Interviewer: The starting design is a 63-residue minibinder against NAT5, an N-alpha-acetyltransferase from Saccharomyces cerevisiae.

The target is: MGRDICTLDNVYANNLGMLTKLAHVTVPNLYQDAFFSALFAEDSLVAKNKKPSSKKDVHFTQMAYYSEIPVGGLVAKLVPKKQNELSLKGIQIEFLGVLPNYRHKSIGSKLLKFAEDKCSECHQHNVFVYLPAVDDLTKQWFIAHGFEQVGETVNNFIKGVNGDEQDAILLKKHIS

The binder is: MTIDELFDKLQKKLLELGEKYGVPTSEYYIMLSEKEDDEQFRKFYKEFEEFIEKLIKEYEEEQ

Backbone model:
């Protein structure tokens, strides 16, 4: 058995570009560059001498490195209140991607655990994710990690960067 | 080569292979399982995996 060295680190301004490139390779055509740059955008308004906003989105990010090569990434968002009757509160996984060659090395599971730990730290009880309804292997992966589907398929929920629309399903995992 | 250059080459290769095997960009979502029994998608995916492995190995040997 070879030595598997996987290290996790936060995403900062200096490696945000790498997270963006990783997303374009692992989940292409789904994330506009603006999604990633917006992770830090509200700090610029605060820096311009405006009152801090208590409504600023809180994101949790992680990069996974294998022998110092970035091979996986996670972006999650704290959703502290339901937005409507059809939404959840908790930790929403917005991006989780791993290079194909590294999927059998539990990197996705380590990234998911980070999101679950953040859920507990924030006193939340759900980790949830929207997936393309047609993506059965990803659905099975989350189900194997304790997720369950919530509600019915949401028509045309996912908007790709080239204007493609896909139906989505919502999966959640209960965190004690 | 740098890590940035490595990922630029990966993205370029992904698009090249998608065109070669006729895989629409809307189907490049890398966890796409519904295409596993599609011969062109399997060739696309296999060649991409081989390219990733080759490029990472080259990067590591230069370090």
């Amino acid at each position: 058995m070879g030595r598997d060295i996987c290290t996790l680190d936060n995403v900062y301004a200096n490696n945000l570009g790498m997270l963006t490139k990783l997303a374009h390779v692992t989940v292409p055509n789904l994330y506009q560059d603006a999604f990633f740059s917006a992770l830090f955008a509200e700090d610029s308004l605060v820096a311009k001498n405006k009152k801090p906003s208590s409504k600023k989105d809180v994101h949790f990010t992680q990069m996974a490195y294998y022998s110092e090569i970035p091979v996986g990434g996670l972006v999650a968002k704290l959703v502290p209140k339901k937005q409507n009757e059809l939404s959840l509160k908790g930790i929403q996984i917005e991006f989780l991607g791993v290079l194909p060659n590294y999927r059998h090395k539990s990197i996705g599971s380590k990234l998911l655990k980070f999101a679950e730990d953040k859920c507990s730290e924030c006193h939340q009880h759900n980790v949830f994710v929207y997936l393309p309804a047609v993506d059965d292997l990803t659905k099975q992966w989350f189900i194997a990690h304790g997720f369950e589907q919530v509600g019915e398929t949401v028509n045309n929920f996912i908007k790709g960067v080239n204007g493609d629309e896909q139906d989505a399903i919502l999966l959640k995992k209960h965190i004690s | 080569m740098t890590i940035d250059e490595l990922f630029d080459k990966l993205q370029k290769k992904l698009l090249e292979l998608g065109e070669k095997y006729g895989v629409p960009t809307s189907e490049y979502y890398i966890m796409l399982s519904e295409k596993e029994d599609d011969e062109q998608f399997r060739k696309f995916y296999k060649e991409f995996e081989e390219f990733i492995e080759k490029l990472i190995k080259e990067y590591e040997e230069e370090q």

How does it sit?

Designer: On binder helix 1, F7 nestles among target M18, K21, L22, P70 and L99. Helix 2 lies against target T26 to P28, while helix 3 covers target I69 and P100 to R103. All structures and binding effects here are a model's plausible estimates, not measurements.

Interviewer: What happens with binder swaps D4->Y and T25->Y?

Designer: Predicted affinity falls sharply. Originally, D4 on helix 1 forms a salt bridge with target K21, and loop residue T25 grazes target N29. The mutant cannot be placed reliably, so its contacts offer no explanation.

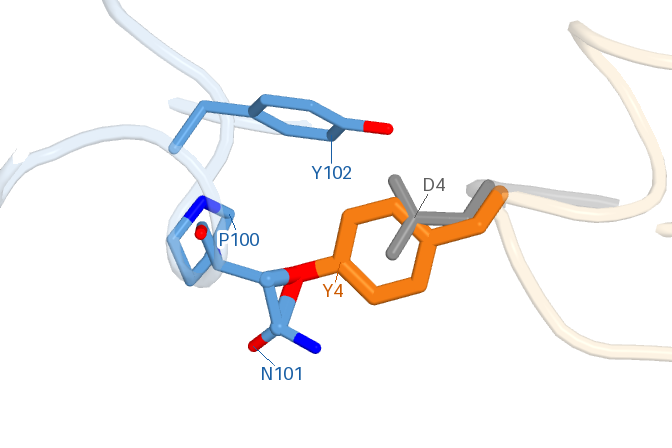
D4->Y near target P100, N101 and Y102, with the old binder overlaid on the new pose, the old side chain gray, the new orange and target residues blue. Dashes in these pictures mark polar contacts in a single prediction; the discussion ignores those that don't recur across predictions.

Interviewer: And D4->S with E36->P?

Designer: Predicted affinity rises, making this the working design. S4 gives up the salt bridge and only brushes target M18 and K21. P36 skims target L137, where the glutamate has no lasting contact. Proline may steady the loop, but either swap could be responsible.

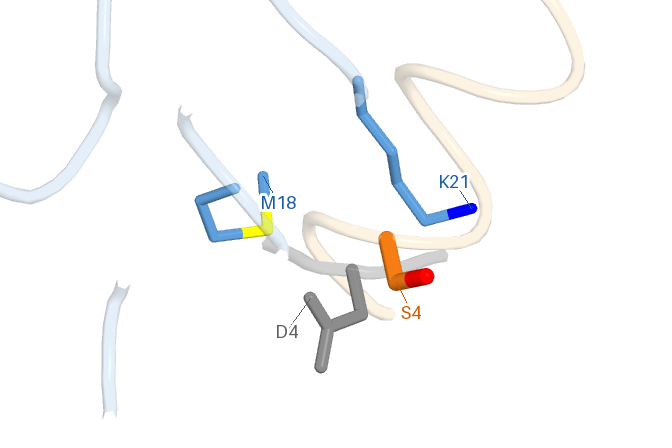
D4->S beside target M18 and K21.

Interviewer: What about Y28->F, Y45->W and Q63->K?

Designer: Predicted affinity falls. Position 28 still rests on target P28, and terminal K63 gains a salt bridge to target E68. On helix 3, W45 keeps target P100 but loses tyrosine's hydrogen bond to target R103. No single cause stands out.

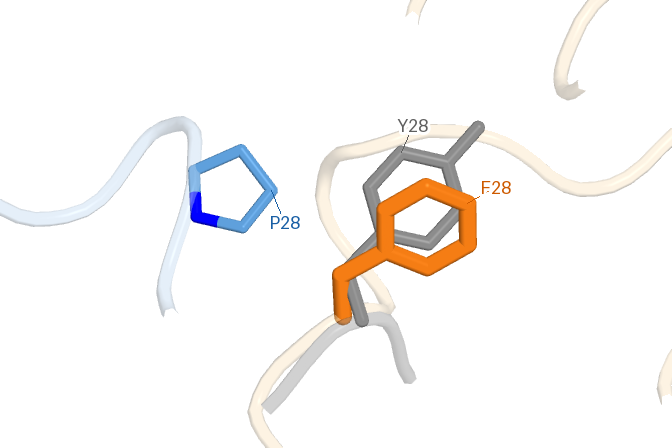
Y28->F beside target P28.

Interviewer: How do E34->D, Y45->D and I52->V fare?

Designer: They leave predicted affinity about level. Loop residue D34 gains a hydrogen bond to target H104, while D45 loses the aromatic ring's packing and the shorter V52 lets go of target P100. Gains and losses may cancel.

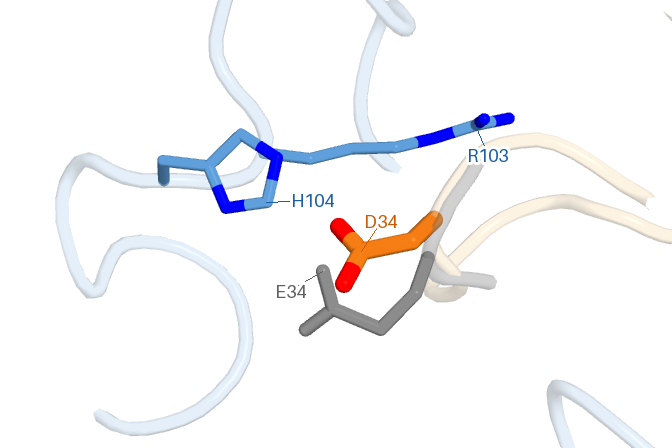
E34->D near target R103 and H104.

Interviewer: What do I30->F and M31->T do on helix 2?

Designer: Predicted affinity hardly moves. F30 reaches target P100, perhaps compensating as position 31 gives up methionine's packing against target V27, L96 and T138 and its backbone bond to target V98.

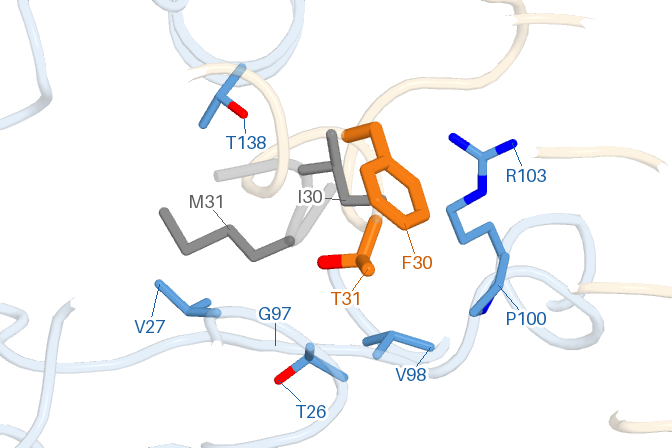
M31->T and I30->F among target T26, V27, V98 and P100.

Interviewer: And I30->F and M31->T together with Y45->D?

Designer: Predicted affinity rises, and all three enter the working design. T31 now sits against target T26 and hydrogen-bonds to the backbone of target V98, while F30 only brushes both. Y45->D is the sole difference from the previous mutant, so it appears to help in this setting. D45 has no stable contact here, suggesting an indirect effect.

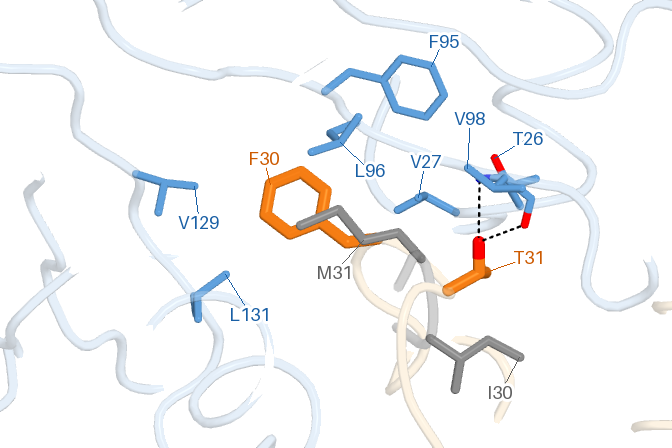
M31->T and I30->F among target T26, V27, L96 and V98.

Interviewer: What comes of E34->G, D38->N and I52->L?

Designer: There is little change in predicted affinity. L52 adds target L99 to its contacts, but glycine lacks the side chain that E34 lays against target L137. Loop position 38 has no steady partner either way.

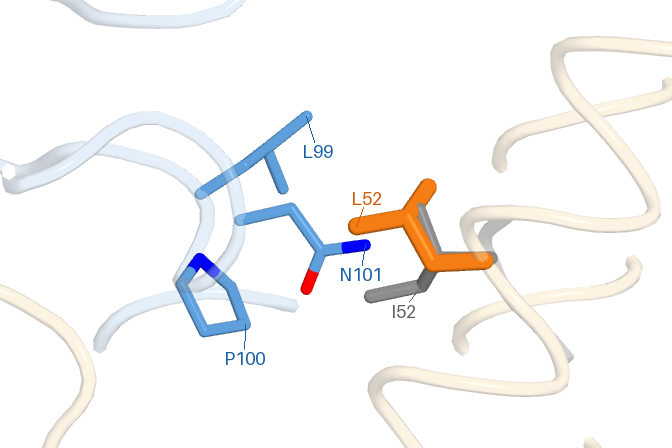
I52->L beside target L99, P100 and N101.

Interviewer: How about L10->M, E27->M and I52->L?

Designer: This mutant's predicted affinity falls. The methionines find new hydrophobic partners, target L99 for M10 and target V134 for M27. Losses elsewhere may outweigh them: binder I3 leaves target I69, and binder Y29 leaves target L131.

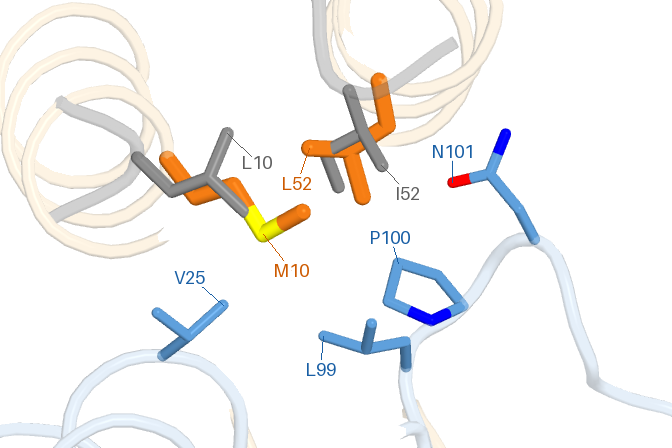
I52->L and L10->M near target V25, L99, P100 and N101.

Interviewer: What follows from F7->Y, S26->K and F30->I?

Designer: A fall in predicted affinity. Y7 hydrogen-bonds to the backbone of target P70, and I30 to that of target T26. However, K26 abandons serine's bonds to target D164 and Q166 and leans on target N29. The new bonds may not repay that loss.

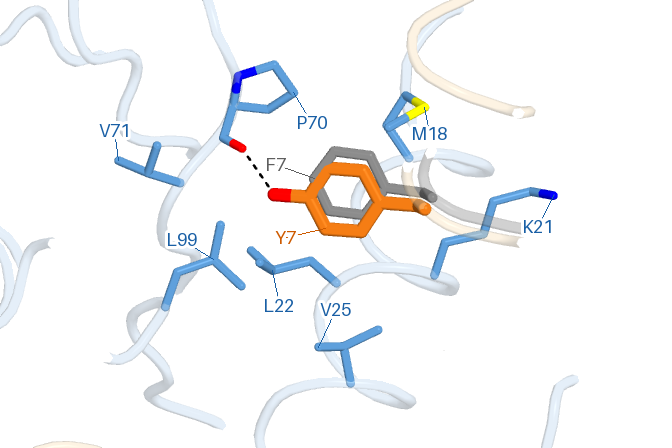
F7->Y among target M18, K21, L22, P70 and L99.

Interviewer: And S4->K, L14->Y and S33->F?

Designer: Predicted affinity falls steeply, and no dependable pose emerges. In the working design, L14 meets target V25 and P28, and the small S33 hydrogen-bonds to target T138. Aromatic rings might crowd those sites, and K4 might repel target K21, but that is conjecture.

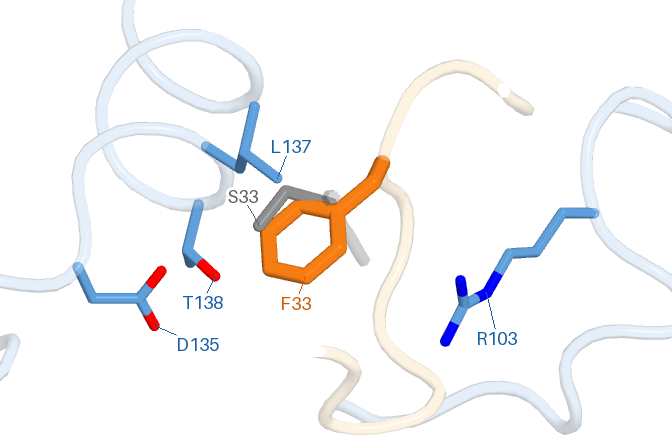
S33->F near target R103, D135, L137 and T138.

Interviewer: Where do Y28->M, T31->Q and E34->V lead?

Designer: To much the same predicted affinity. M28 settles against target P28, and the longer Q31 hydrogen-bonds to the backbone of target L96. Perhaps offsetting this, V34 has less contact with target L137, and binder I3 loses target I69.

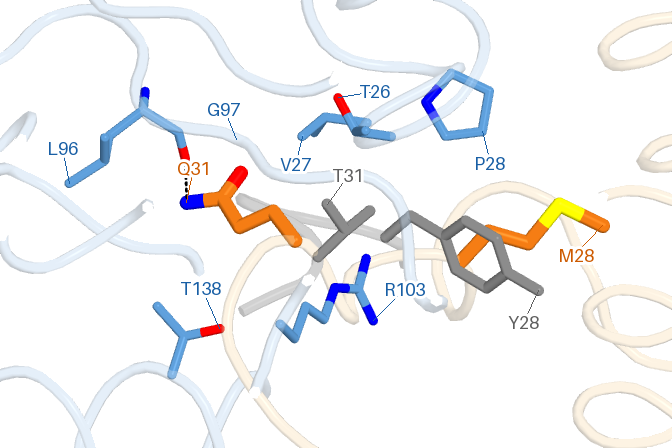
T31->Q and Y28->M among target V27, P28, L96 and R103.

Interviewer: What about T31->M, L32->F and E34->D?

Designer: Here predicted affinity falls. F32 keeps leucine's partners, target L96, W141 and F142, and adds target V98 and T138. But M31 loses threonine's bond to target V98, and binder E27 approaches the similarly negative target D164. Either could cancel the benefit of extra packing.

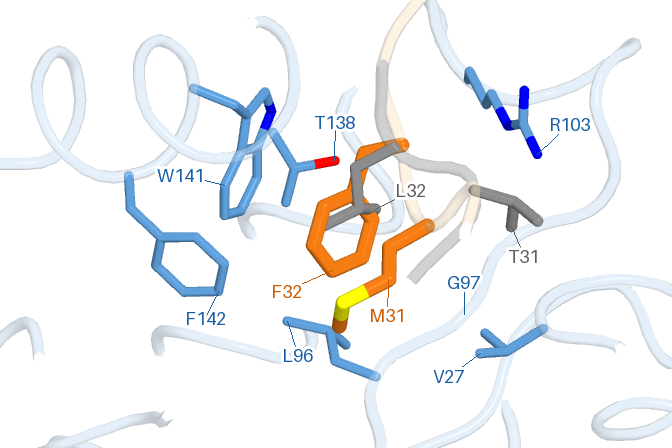
L32->F and T31->M among target L96, T138, W141 and F142.

Interviewer: How does the mutant with F30->V, T31->D and S33->Q do?

Designer: Its predicted affinity falls, and the pose moves. D31 leaves target T26 to bond with the backbone of target I107 and G108, whose amides can suit a carboxylate. V30 meets target L96 and W141, while Q33 loses serine's hold on target L137 and T138. The rearrangement may cost more than it gains.

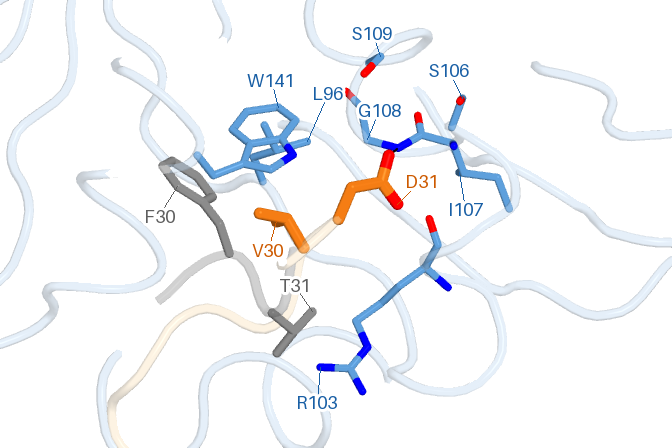
T31->D and F30->V near target L96, I107, G108 and W141, with the old binder overlaid on the new pose.

Interviewer: And E34->G with E49->I?

Designer: Predicted affinity stays roughly steady, although the binder repositions. On helix 3, I49 loses the salt bridge to target R103 but still covers target P100 and N101, suggesting that this charge pair is dispensable.

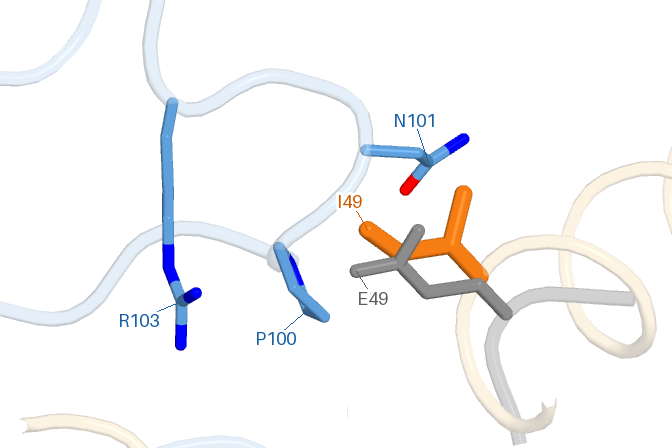
E49->I beside target P100, N101 and R103.

Interviewer: What happens with S26->K, T31->F and S33->T?

Designer: Predicted affinity falls. K26 forms a salt bridge with target D164, and F31 lies along target L96 to V98. Yet phenylalanine cannot supply threonine's side-chain hydrogen bond, and T33 drops serine's bonds to target T138. Those polar contacts may matter here.

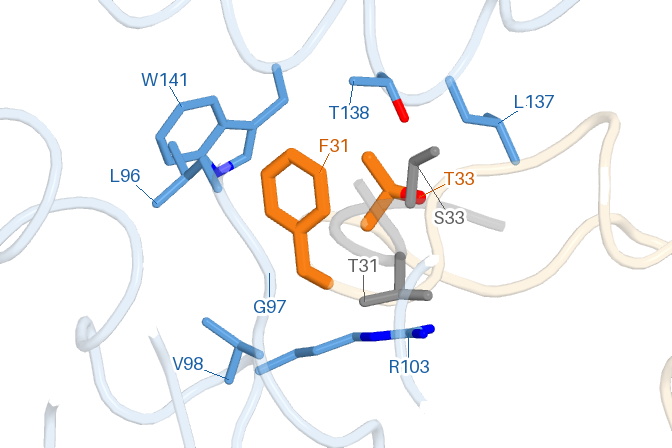
T31->F and S33->T among target L96, V98, L137 and W141.

Interviewer: What about L14->V, S26->Q and Y28->W?

Designer: Predicted affinity rises, and the working design takes all three. V14 keeps target P28 but releases V25. Q26 still bonds to target D164, though no longer to Q166. W28, like the tyrosine, makes only glancing contacts, now with target V27, D135 and T138. These contacts don't explain the gain.

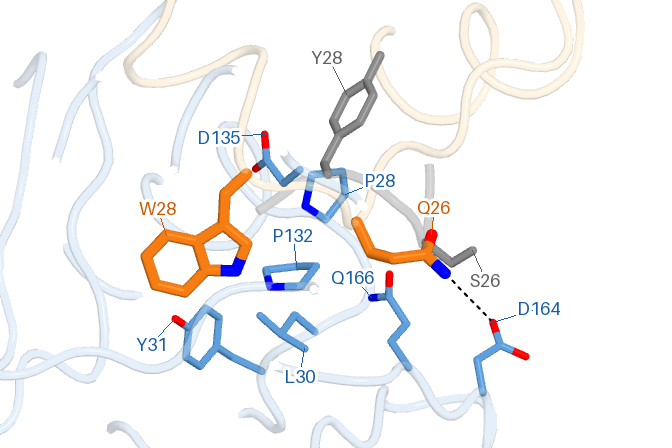
S26->Q and Y28->W near target P28, D135, D164 and Q166.

Interviewer: How do F7->L, Q11->T and T31->V fare?

Designer: They bring a large fall in predicted affinity. The smaller L7 no longer reaches target P70 and L99, plausibly underfilling that hydrophobic patch. T11 keeps target H24, but V31 moves from target T26 to R103 and binder L32 loses target F142, so blame may be shared.

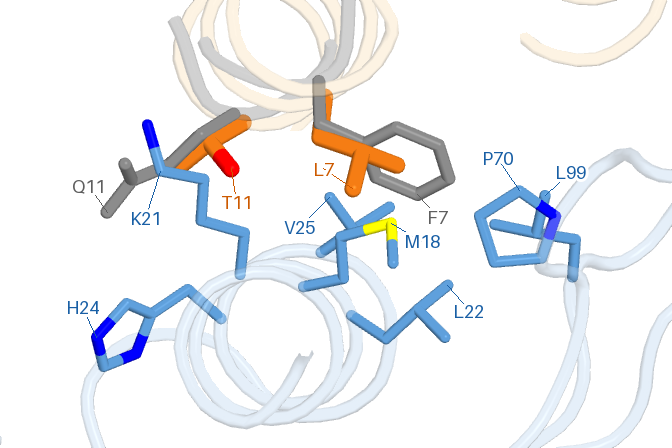
F7->L and Q11->T among target M18, L22, H24, P70 and L99.

Interviewer: And F7->Y with T31->E?

Designer: Predicted affinity falls a long way. Y7 retains phenylalanine's partners and adds a bond to the backbone of target P70. E31 leaves target T26 for the backbone of target H104 to G108, while binder L32 loses target L96, W141 and F142. The carboxylate may pull its neighbor off that hydrophobic patch.

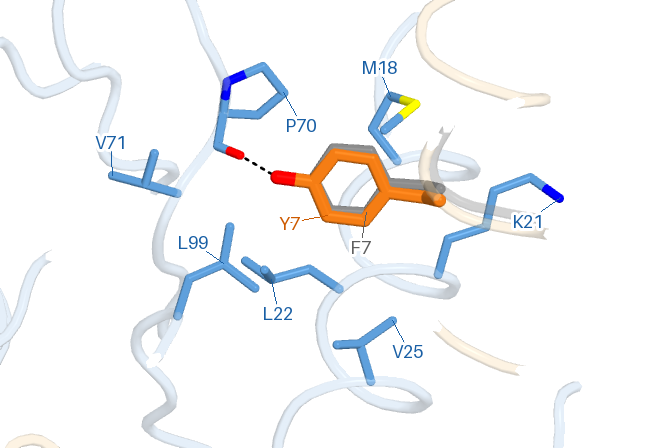
F7->Y among target M18, K21, L22, P70 and L99.

Interviewer: Which design comes out best overall?

Designer: The one carrying D4->S, L14->V, S26->Q, Y28->W, I30->F, M31->T, E36->P and Y45->D. Its predicted affinity is far above the starting design's, and its interface is confidently modelled.

Its sequence is: MTISELFDKLQKKVLELGEKYGVPTQEWYFTLSEKPDDEQFRKFDKEFEEFIEKLIKEYEEEQ

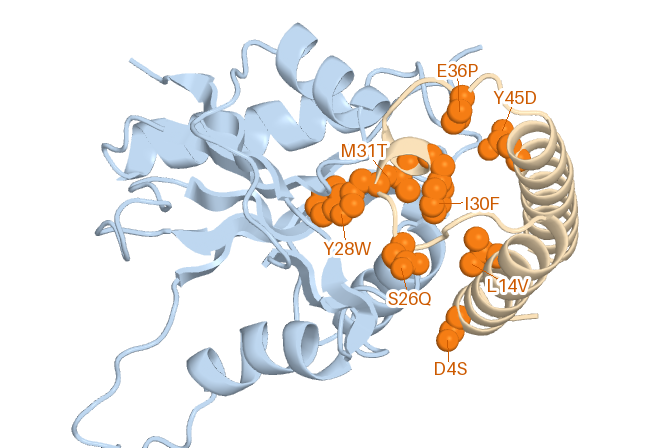
The whole final complex, with the target pale blue, the binder pale orange and side chains that differ from the start as orange spheres.

Interviewer: So what does this target want from a binder?

Designer: The predictions favor two hydrophobic anchors: binder F7 among target M18, L22, P70 and L99, and binder L32 against target L96, W141 and F142. Binder I3, I56 and Y59 cover target I69 with nonpolar or aromatic side chains, as binder F48 and I52 do target P100.

Around these, they favor a neutral hydrogen-bonding side chain at binder position 26, facing target D164, and small polar ones at 31 and 33, namely threonine and serine. Acidic side chains meet the target's positive charges, with binder D8 at target K21 and binder D45 and E49 at target R103. Binder positions 34 and 49 appear more forgiving.

They disfavor replacing binder F7 or S33, putting lysine at 26, or putting an acid at 31. Those swaps always come with others, so each warning is an inference. Extra contacts alone are a poor guide, since several mutants gain them while predicted affinity falls.